The target was a PRC-barrel domain-containing protein from Capillimicrobium parvum, or possibly one domain of it.

Target sequence: MVVSQRHREWIGHRVDDQHGVRIGTVEEVFIDPETTLTWILVAMGRFTRRHTLVPVRDVVPGDSRLWMPIERSDVTSAPRATGRDAWQRGSFRSLLYRHYGLTGLPRRRGASAATAS

The starting binder was a helical miniprotein of 83 residues: LSEYEREVAEGLERFRQAYLRAAQRVKELKDAGLPSSKAKALKVLRKFERLFEEFAEEFPGHPAVKKAKAYLNVIRLAVGAVQ

Folding the sequences together gives this model.
């Protein structure tokens, strides 16, 4: 994933689930060049620096916030990054796509590894 | 995929497209900030609620109805934010 030049104004916005319950705050916006899908890096927790990637395919922006058609628990149960470069790894991105039900999206650059090796 | 599951997926995608159009319309009404904006936003919500009811009746009990409800809940939040 690479930093997106679109949606820069979302950085610092609150992210809420479908019930208006706070999930976290946008720290960065990425785009996956293989799927063209936008992802936001969400900082969760007031006292911890836990980060997760949330897809914004169906987000609705509001007053300094983003509403997501998901449950907060869908985000808290998502695959956790195990290092600052976790989202650069294809295997971790594959887990994220599976978790959010996005594995059916067309890919634009080379197939994901067709072999496990 | 069964034919029924294919019909559900296509129906959900059509519902998702309607969701995106409704969200955009509500945003435009909010940004315009006119005295009529709330009433117009409520009409968008009522139309979308009817569409949700039709989807739920077409695919009763299917997990996709939960996903469609999540879209409806977000439209409710967006309309609630119109002054």
């Amino acid at each position: 994933m690479v930093v997106s030049q679109r949606h820069r104004e979302w950085i610092g916005h609150r992210v809420d689930d479908q019930h208006g319950v706070r999930i976290g705050t946008v720290e960065e916006v990425f785009i996956d060049p293989e799927t063209t899908l936008t992802w936001i890096l969400v900082a969760m927790g007031r006292f911890t620096r836990r980060h997760t990637l949330v897809p914004v395919r169906d987000v609705v922006p509001g007053d300094s916030r983003l509403w997501m058609p998901i449950e907060r628990s869908d985000v808290t149960s998502a695959p956790r990054a195990t290092g600052r470069d976790a989202w650069q790894r294809g295997s971790f991105r594959s887990l994220l796509y599976r978790h959010y039900g996005l594995t059916g999206l067309p890919r634009r650059r080379g197939a994901s590894a067709a072999t496990a090796s | 995929l069964s034919e029924y599951e294919r019909e559900v997926a296509e129906g959900l995608e059509r519902f998702r497209q309607a969701y995106l159009r409704a969200a955009q319309r509500v945003k435009e009404l909010k940004d315009a900030g006119l005295p009529s904006s709330k009433a117009k936003a409520l009409k968008v919500l009522r139309k979308f609620e009817r569409l949700f009811e039709e989807f739920a009746e077409e695919f009763p009990g299917h997990p996709a109805v939960k996903k469609a409800k999540a879209y409806l809940n977000v439209i409710r939040l967006a309309v609630g934010a119109v002054q």

On the target, the site comprised strand residues V60, P61, W67 and M68 and loop residues D17 to G20, R57 to V59, D63 and P69. The binder met it with its first and third helices. Every structure and every change in binding here was computed, and none was measured.

## Position 71

Y71->R, in the binder's third helix, was predicted to weaken binding greatly. The tyrosine had hydrogen-bonded to the target's D58 and rested against both D58 and P69. Arginine made a salt bridge to D58 and still touched P69, but a charge pair was apparently no substitute for the ring's fit.

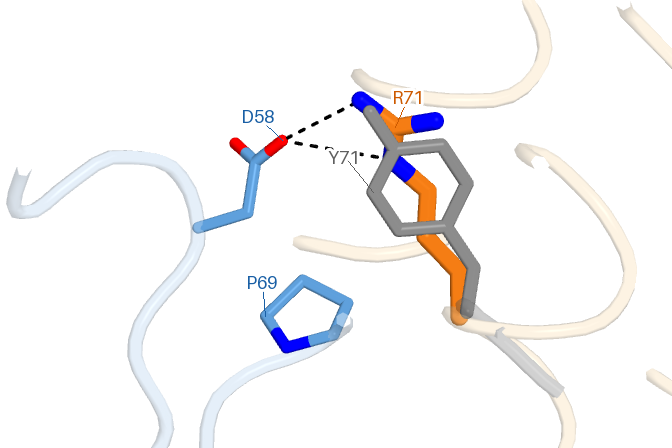
Y71->R beside the target's D58 and P69, with the old side chain gray, the new one orange and target residues blue. These views use one predicted model apiece and draw its polar contacts as dashes; the text follows the consensus of the predictions, so the two can differ.

## Position 81

With A81->R, further along that helix, computed binding fell sharply. Alanine had just grazed the target's W67. Arginine lay against W67 and paired with D63, but also approached the target's R65, where repulsion or crowding may have outweighed those gains.

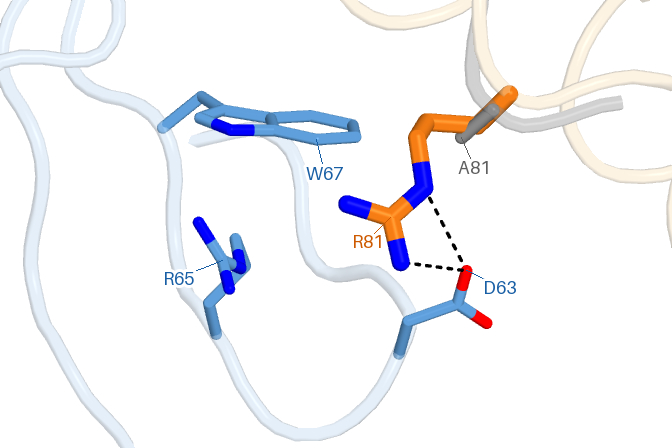
A81->R with the target's D63, R65 and W67.

## Position 19

Y19->D, in the first helix, gave a far poorer predicted binder. Tyrosine had covered the target's D58 and V60 and hydrogen-bonded to the D58 backbone. With aspartate, no reliable binding arrangement emerged, plausibly because a short side chain could not do either job.

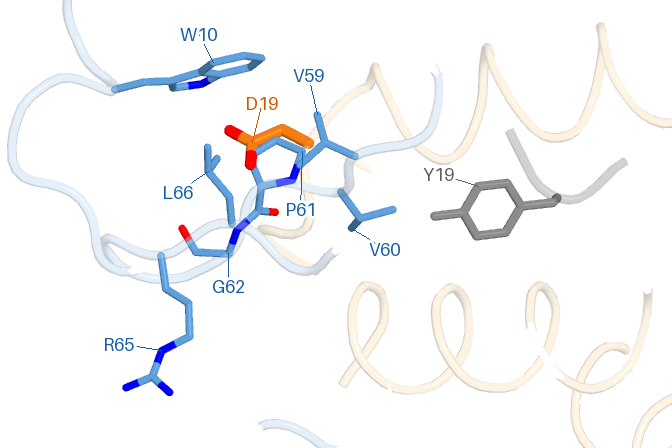
Y19->D, overlaid on the earlier pose, near the target's V59, V60 and P61.

## Positions 18 and 27

A18->D and K27->Q, both in the first helix, were together predicted to strengthen binding. Position 18 stayed out of contact, while the new glutamine brushed the target's P61. So faint a contact hardly explained the gain, and neither replacement could be credited alone. This mutant became the current lead.

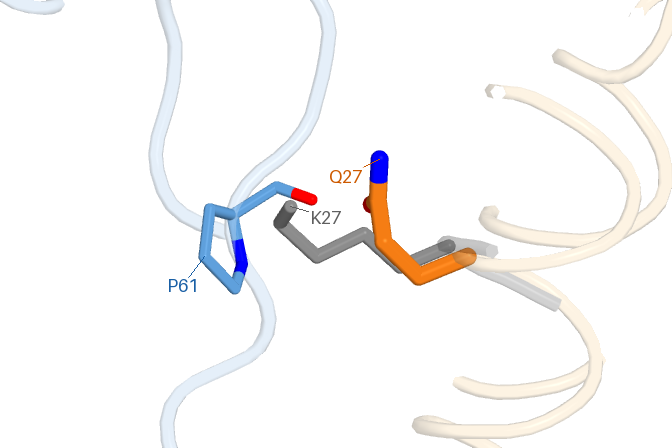
K27->Q beside the target's P61.

## Positions 43 and 83

K43->E in the second helix and Q83->N at the binder's tail left computed binding about the same. Neither position had a lasting contact with the target, before or after, and the lead was kept.

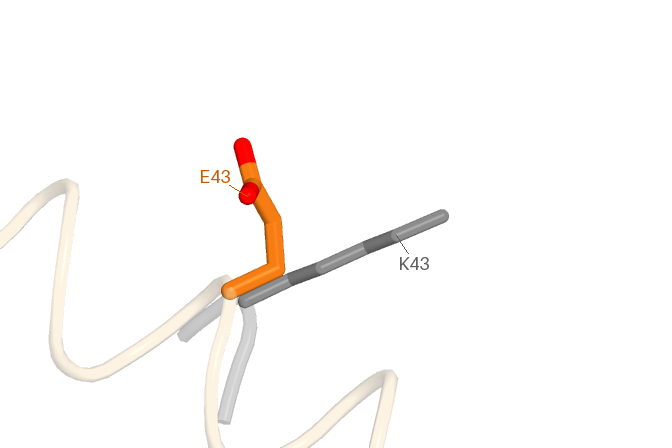
K43->E, with no target residue close enough to draw.

## Positions 27 and 71

The mutant carrying Q27->A and Y71->W was predicted to bind much more weakly, and its placement became uncertain. Alanine removed the glutamine that had brushed the target's P61. Tryptophan, although aromatic, is bulkier than tyrosine and lacks its hydroxyl, so it may have fitted D58 and P69 badly.

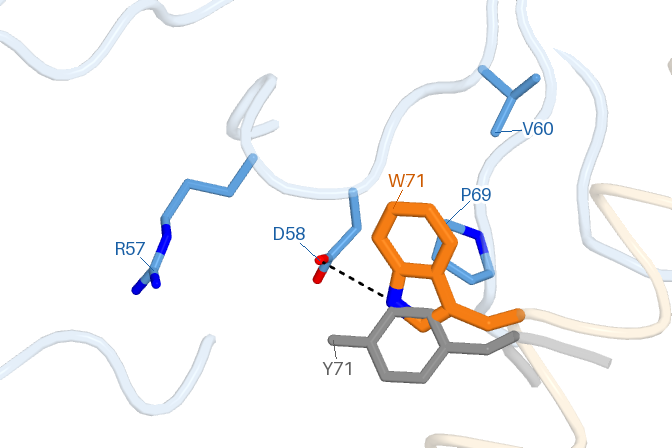
Y71->W with the target's R57, D58, V60 and P69.

## Positions 13 and 19

Computed binding dropped steeply with E13->M and Y19->T, and the model could not settle on a complex. Methionine could not reproduce the glutamate's salt bridge to the target's R57. Threonine, like aspartate earlier, was probably too short to span D58 and V60, though either replacement might have been responsible.

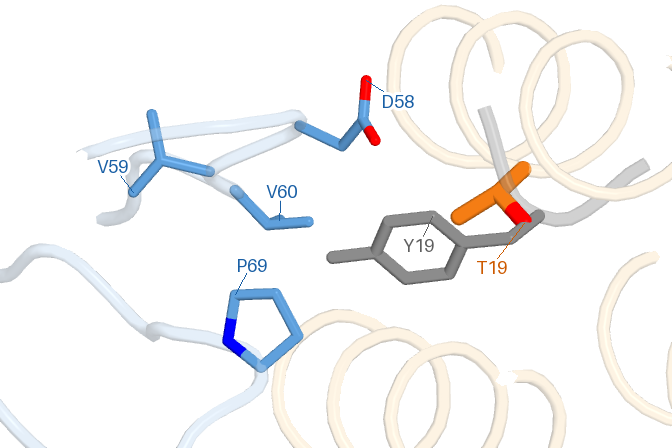
Y19->T with the target's D58, V59, V60 and P69.

## Positions 13 and 16

E13->A with R16->K was far inferior by the score. Alanine lost the salt bridge to the target's R57. Lysine kept the bridge to D58, but no longer lay against R57 while still bringing a like charge near it. Together, these losses suggested that R57 needed both an acidic partner and close packing.

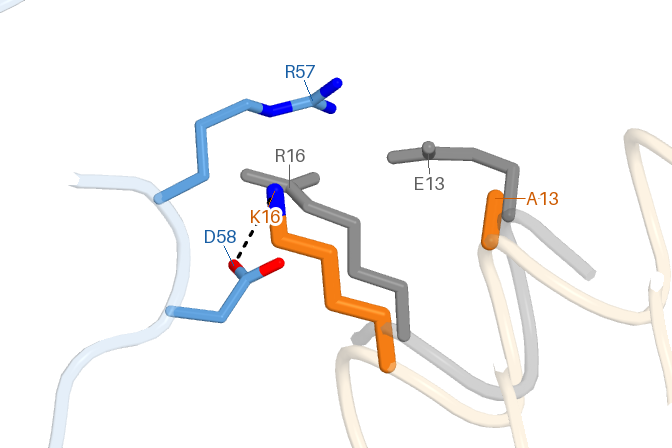
R16->K and E13->A facing the target's R57 and D58.

## Positions 74 and 77

V74->I and L77->K, in the third helix, were predicted to weaken binding severely. Valine had nestled among the target's Q18, V60 and P69, and leucine against Q18, H19, G20 and W67. The binder shifted to a different pose in which neither position held a contact. Burying a lysine would be costly, though the larger isoleucine may also have contributed.

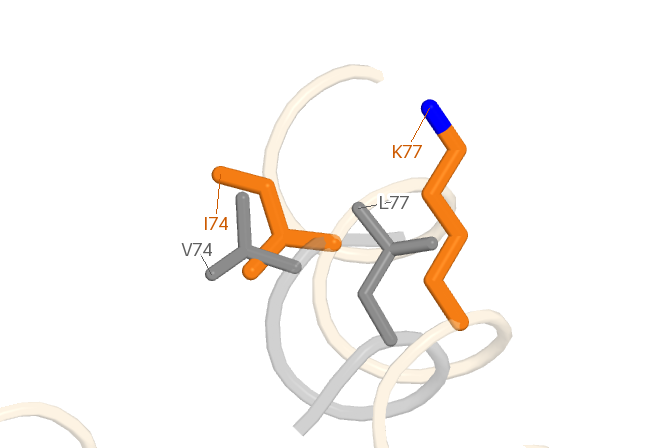
L77->K and V74->I, with the old binder overlaid on the new pose and no target residue within drawing range.

## Positions 20 and 70

L20->H and A70->Y produced a much poorer predicted binder, with no dependable pose. Leucine had only skimmed the target's D58, whereas alanine had sat against P69. A tyrosine may not have fitted that close approach, but the histidine's effect could not be separated.

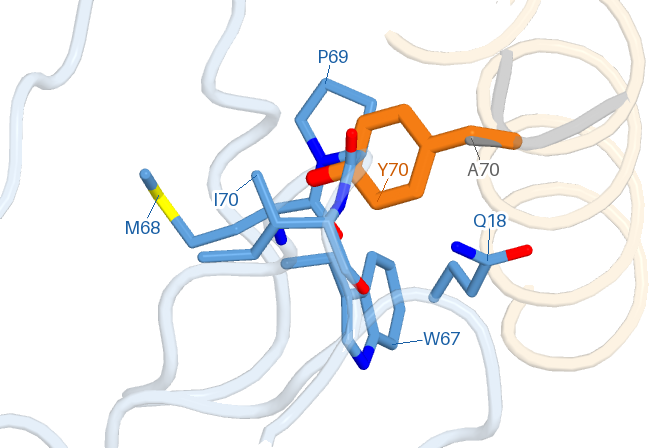
A70->Y, overlaid on the earlier pose, near the target's W67, M68 and P69.

## Position 71 again

Y71->R, now made in the current lead, was predicted to bind more weakly. Arginine again formed a salt bridge with the target's D58, but this time kept none of the tyrosine's packing on D58 or P69. Once more, the ring seemed to matter more than an added charge.

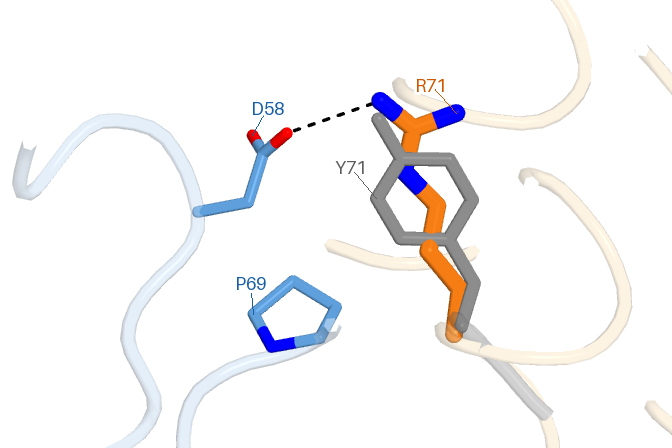
Y71->R with the target's D58 and P69.

## Position 83

Q83->N by itself sent computed binding far down and left the pose in doubt. The glutamine had made no regular contact with the target, and the same replacement had been tolerated alongside K43->E. The contacts did not explain this result.

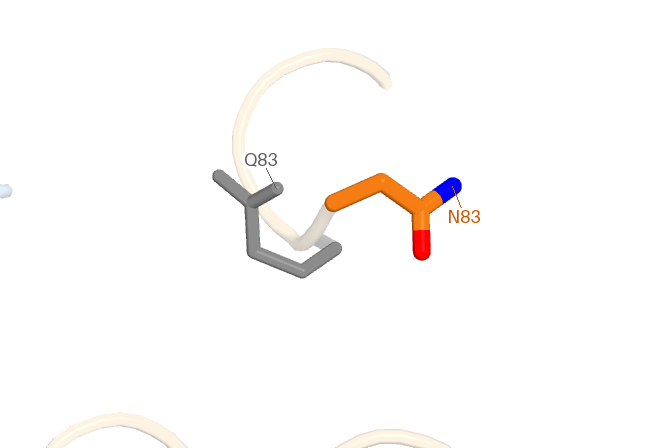
Q83->N, with no target residue near enough to show.

## Positions 16 and 30

R16->Y with K30->R was predicted to bind far more weakly, and no convincing complex formed. These first-helix positions had made salt bridges to the target's D58 and D63, respectively. Tyrosine removed one charge while arginine preserved the other, making position 16 the likelier, though unproven, cause.

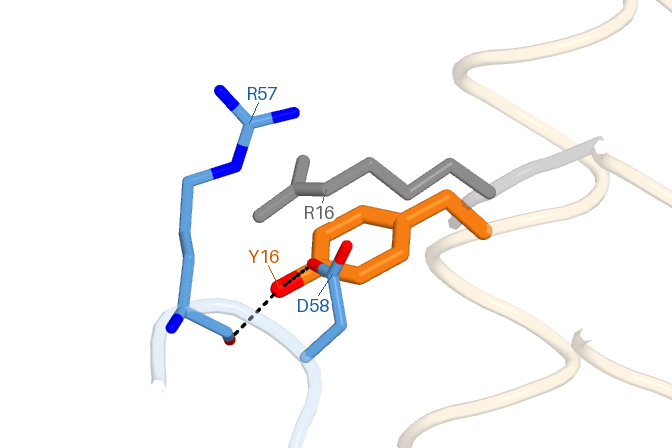
R16->Y facing the target's R57 and D58.

## Positions 74 and 81

The pair V74->Y and A81->Y was greatly inferior by the score and could not be placed reliably. In the lead, valine fitted among the target's Q18, V60 and P69, and alanine rested on W67. Two large rings probably crowded a face where small side chains had let the helix lie close.

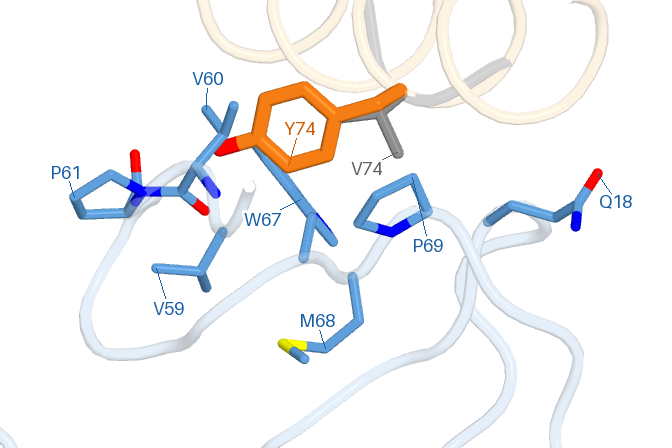
V74->Y, overlaid on the earlier pose, among target residues including Q18, V60, W67 and P69.

## Positions 27 and 77

For Q27->Y with L77->Y, computed binding went down a long way, and the docking was uncertain. Glutamine had lightly touched the target's P61, and leucine had filled the space between W67 and the Q18 to G20 loop. That space may suit a compact nonpolar group better than a broad ring.

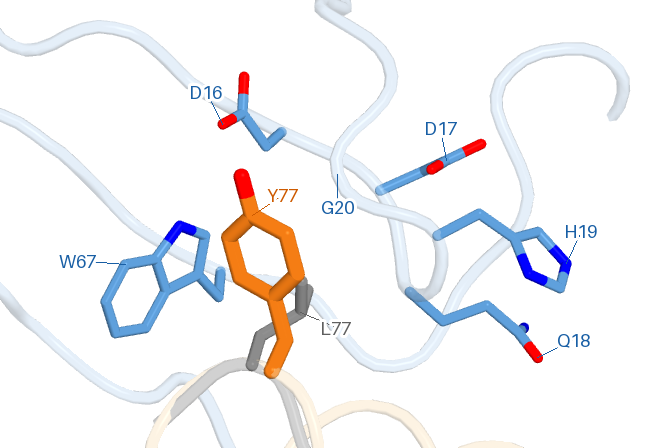
L77->Y beside the target's D16 to G20 and W67.

## Positions 16 and 69

R16->M and K69->E made a far poorer predicted binder, without a trustworthy pose. Methionine could not replace the arginine's salt bridge to the target's D58. The third-helix lysine had only grazed the target's Q18, but reversing its charge may also have hurt near this acidic site.

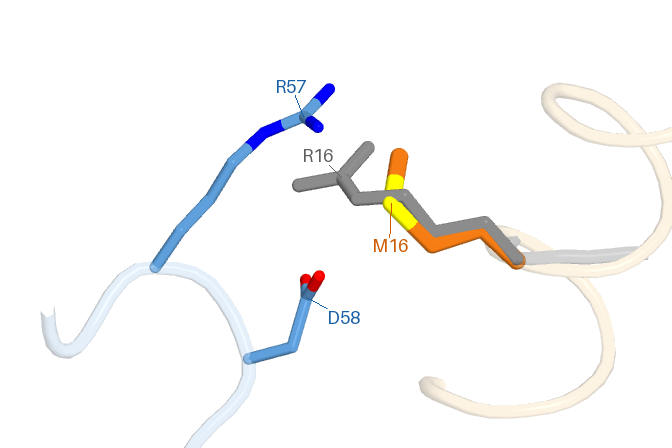
R16->M, overlaid on the earlier pose, with the target's R57 and D58.

## Positions 70 and 73

A70->K together with N73->D was predicted to weaken binding substantially. The binder moved to another pose, losing the alanine's contact with the target's P69 and the asparagine's hydrogen bond and packing with Q18. Lysine may have been too long, and aspartate lacks the amide that can donate a hydrogen bond.

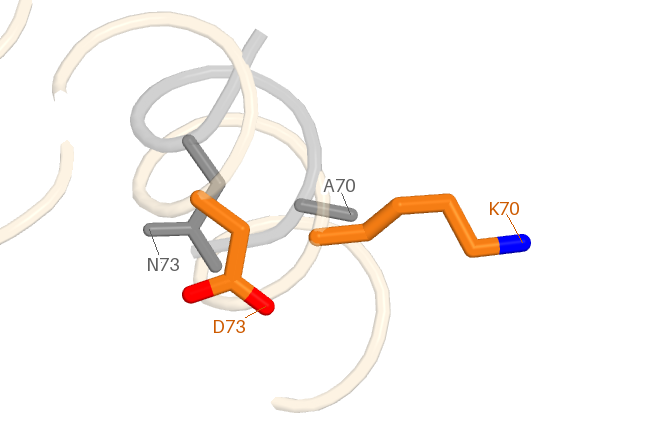
A70->K and N73->D, with the old binder overlaid on the new pose and no target residue close enough to draw.

## Position 58

With E58->R, in the binder's second helix, computed binding went up. Neither side chain made a steady contact with the target, but the binder's K67 gained a hydrogen bond to the backbone of the target's P69. The effect was presumably indirect, perhaps through a small adjustment of the helices. This mutant became the current lead.

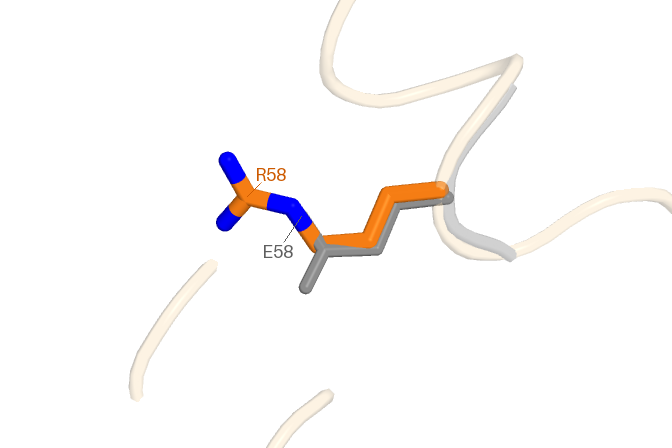
E58->R, with no target residue within drawing range.

## What the predictions favored

The best design carried A18->D, K27->Q and E58->R. It was predicted to bind much more tightly than the start, with a confidently modelled interface.

Final sequence: LSEYEREVAEGLERFRQDYLRAAQRVQELKDAGLPSSKAKALKVLRKFERLFEEFAERFPGHPAVKKAKAYLNVIRLAVGAVQ

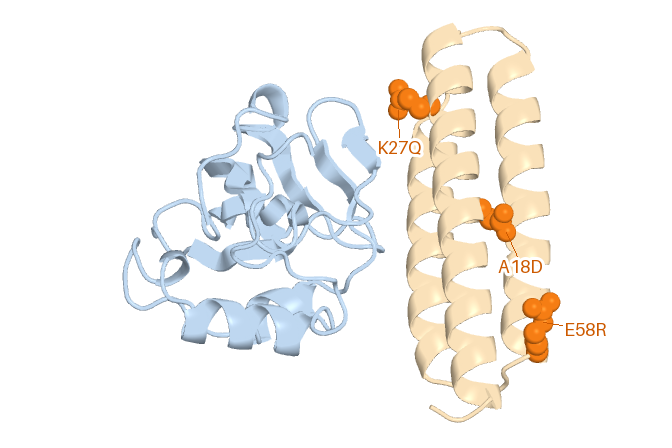
The final complex, with the target pale blue, the binder pale orange and side chains that differ from the start as orange spheres.

The gains came from outside the main contacts, and every mutant that altered those contacts fared worse. The predictions favored tyrosines at binder positions 19 and 71, each combining a hydrogen bond to the target's D58 with packing on V60 or P69. These were the clearest lessons, because both positions were tested alone.

Mostly from paired replacements, the predictions also favored a compact nonpolar face on the binder: A70, V74, L77 and A81, against the target's P69, V60, W67 and the loop around Q18. The untested A23 and A78 completed that face. Around it, the binder's E13, R16 and K30 paired with the target's R57, D58 and D63, while its N73 and K67 hydrogen-bonded to Q18 and the P69 backbone.

The changes to avoid, by these predictions, were putting large rings or long charged side chains on the compact face, removing the existing charge pairs, and trading a well-fitted tyrosine for a new salt bridge.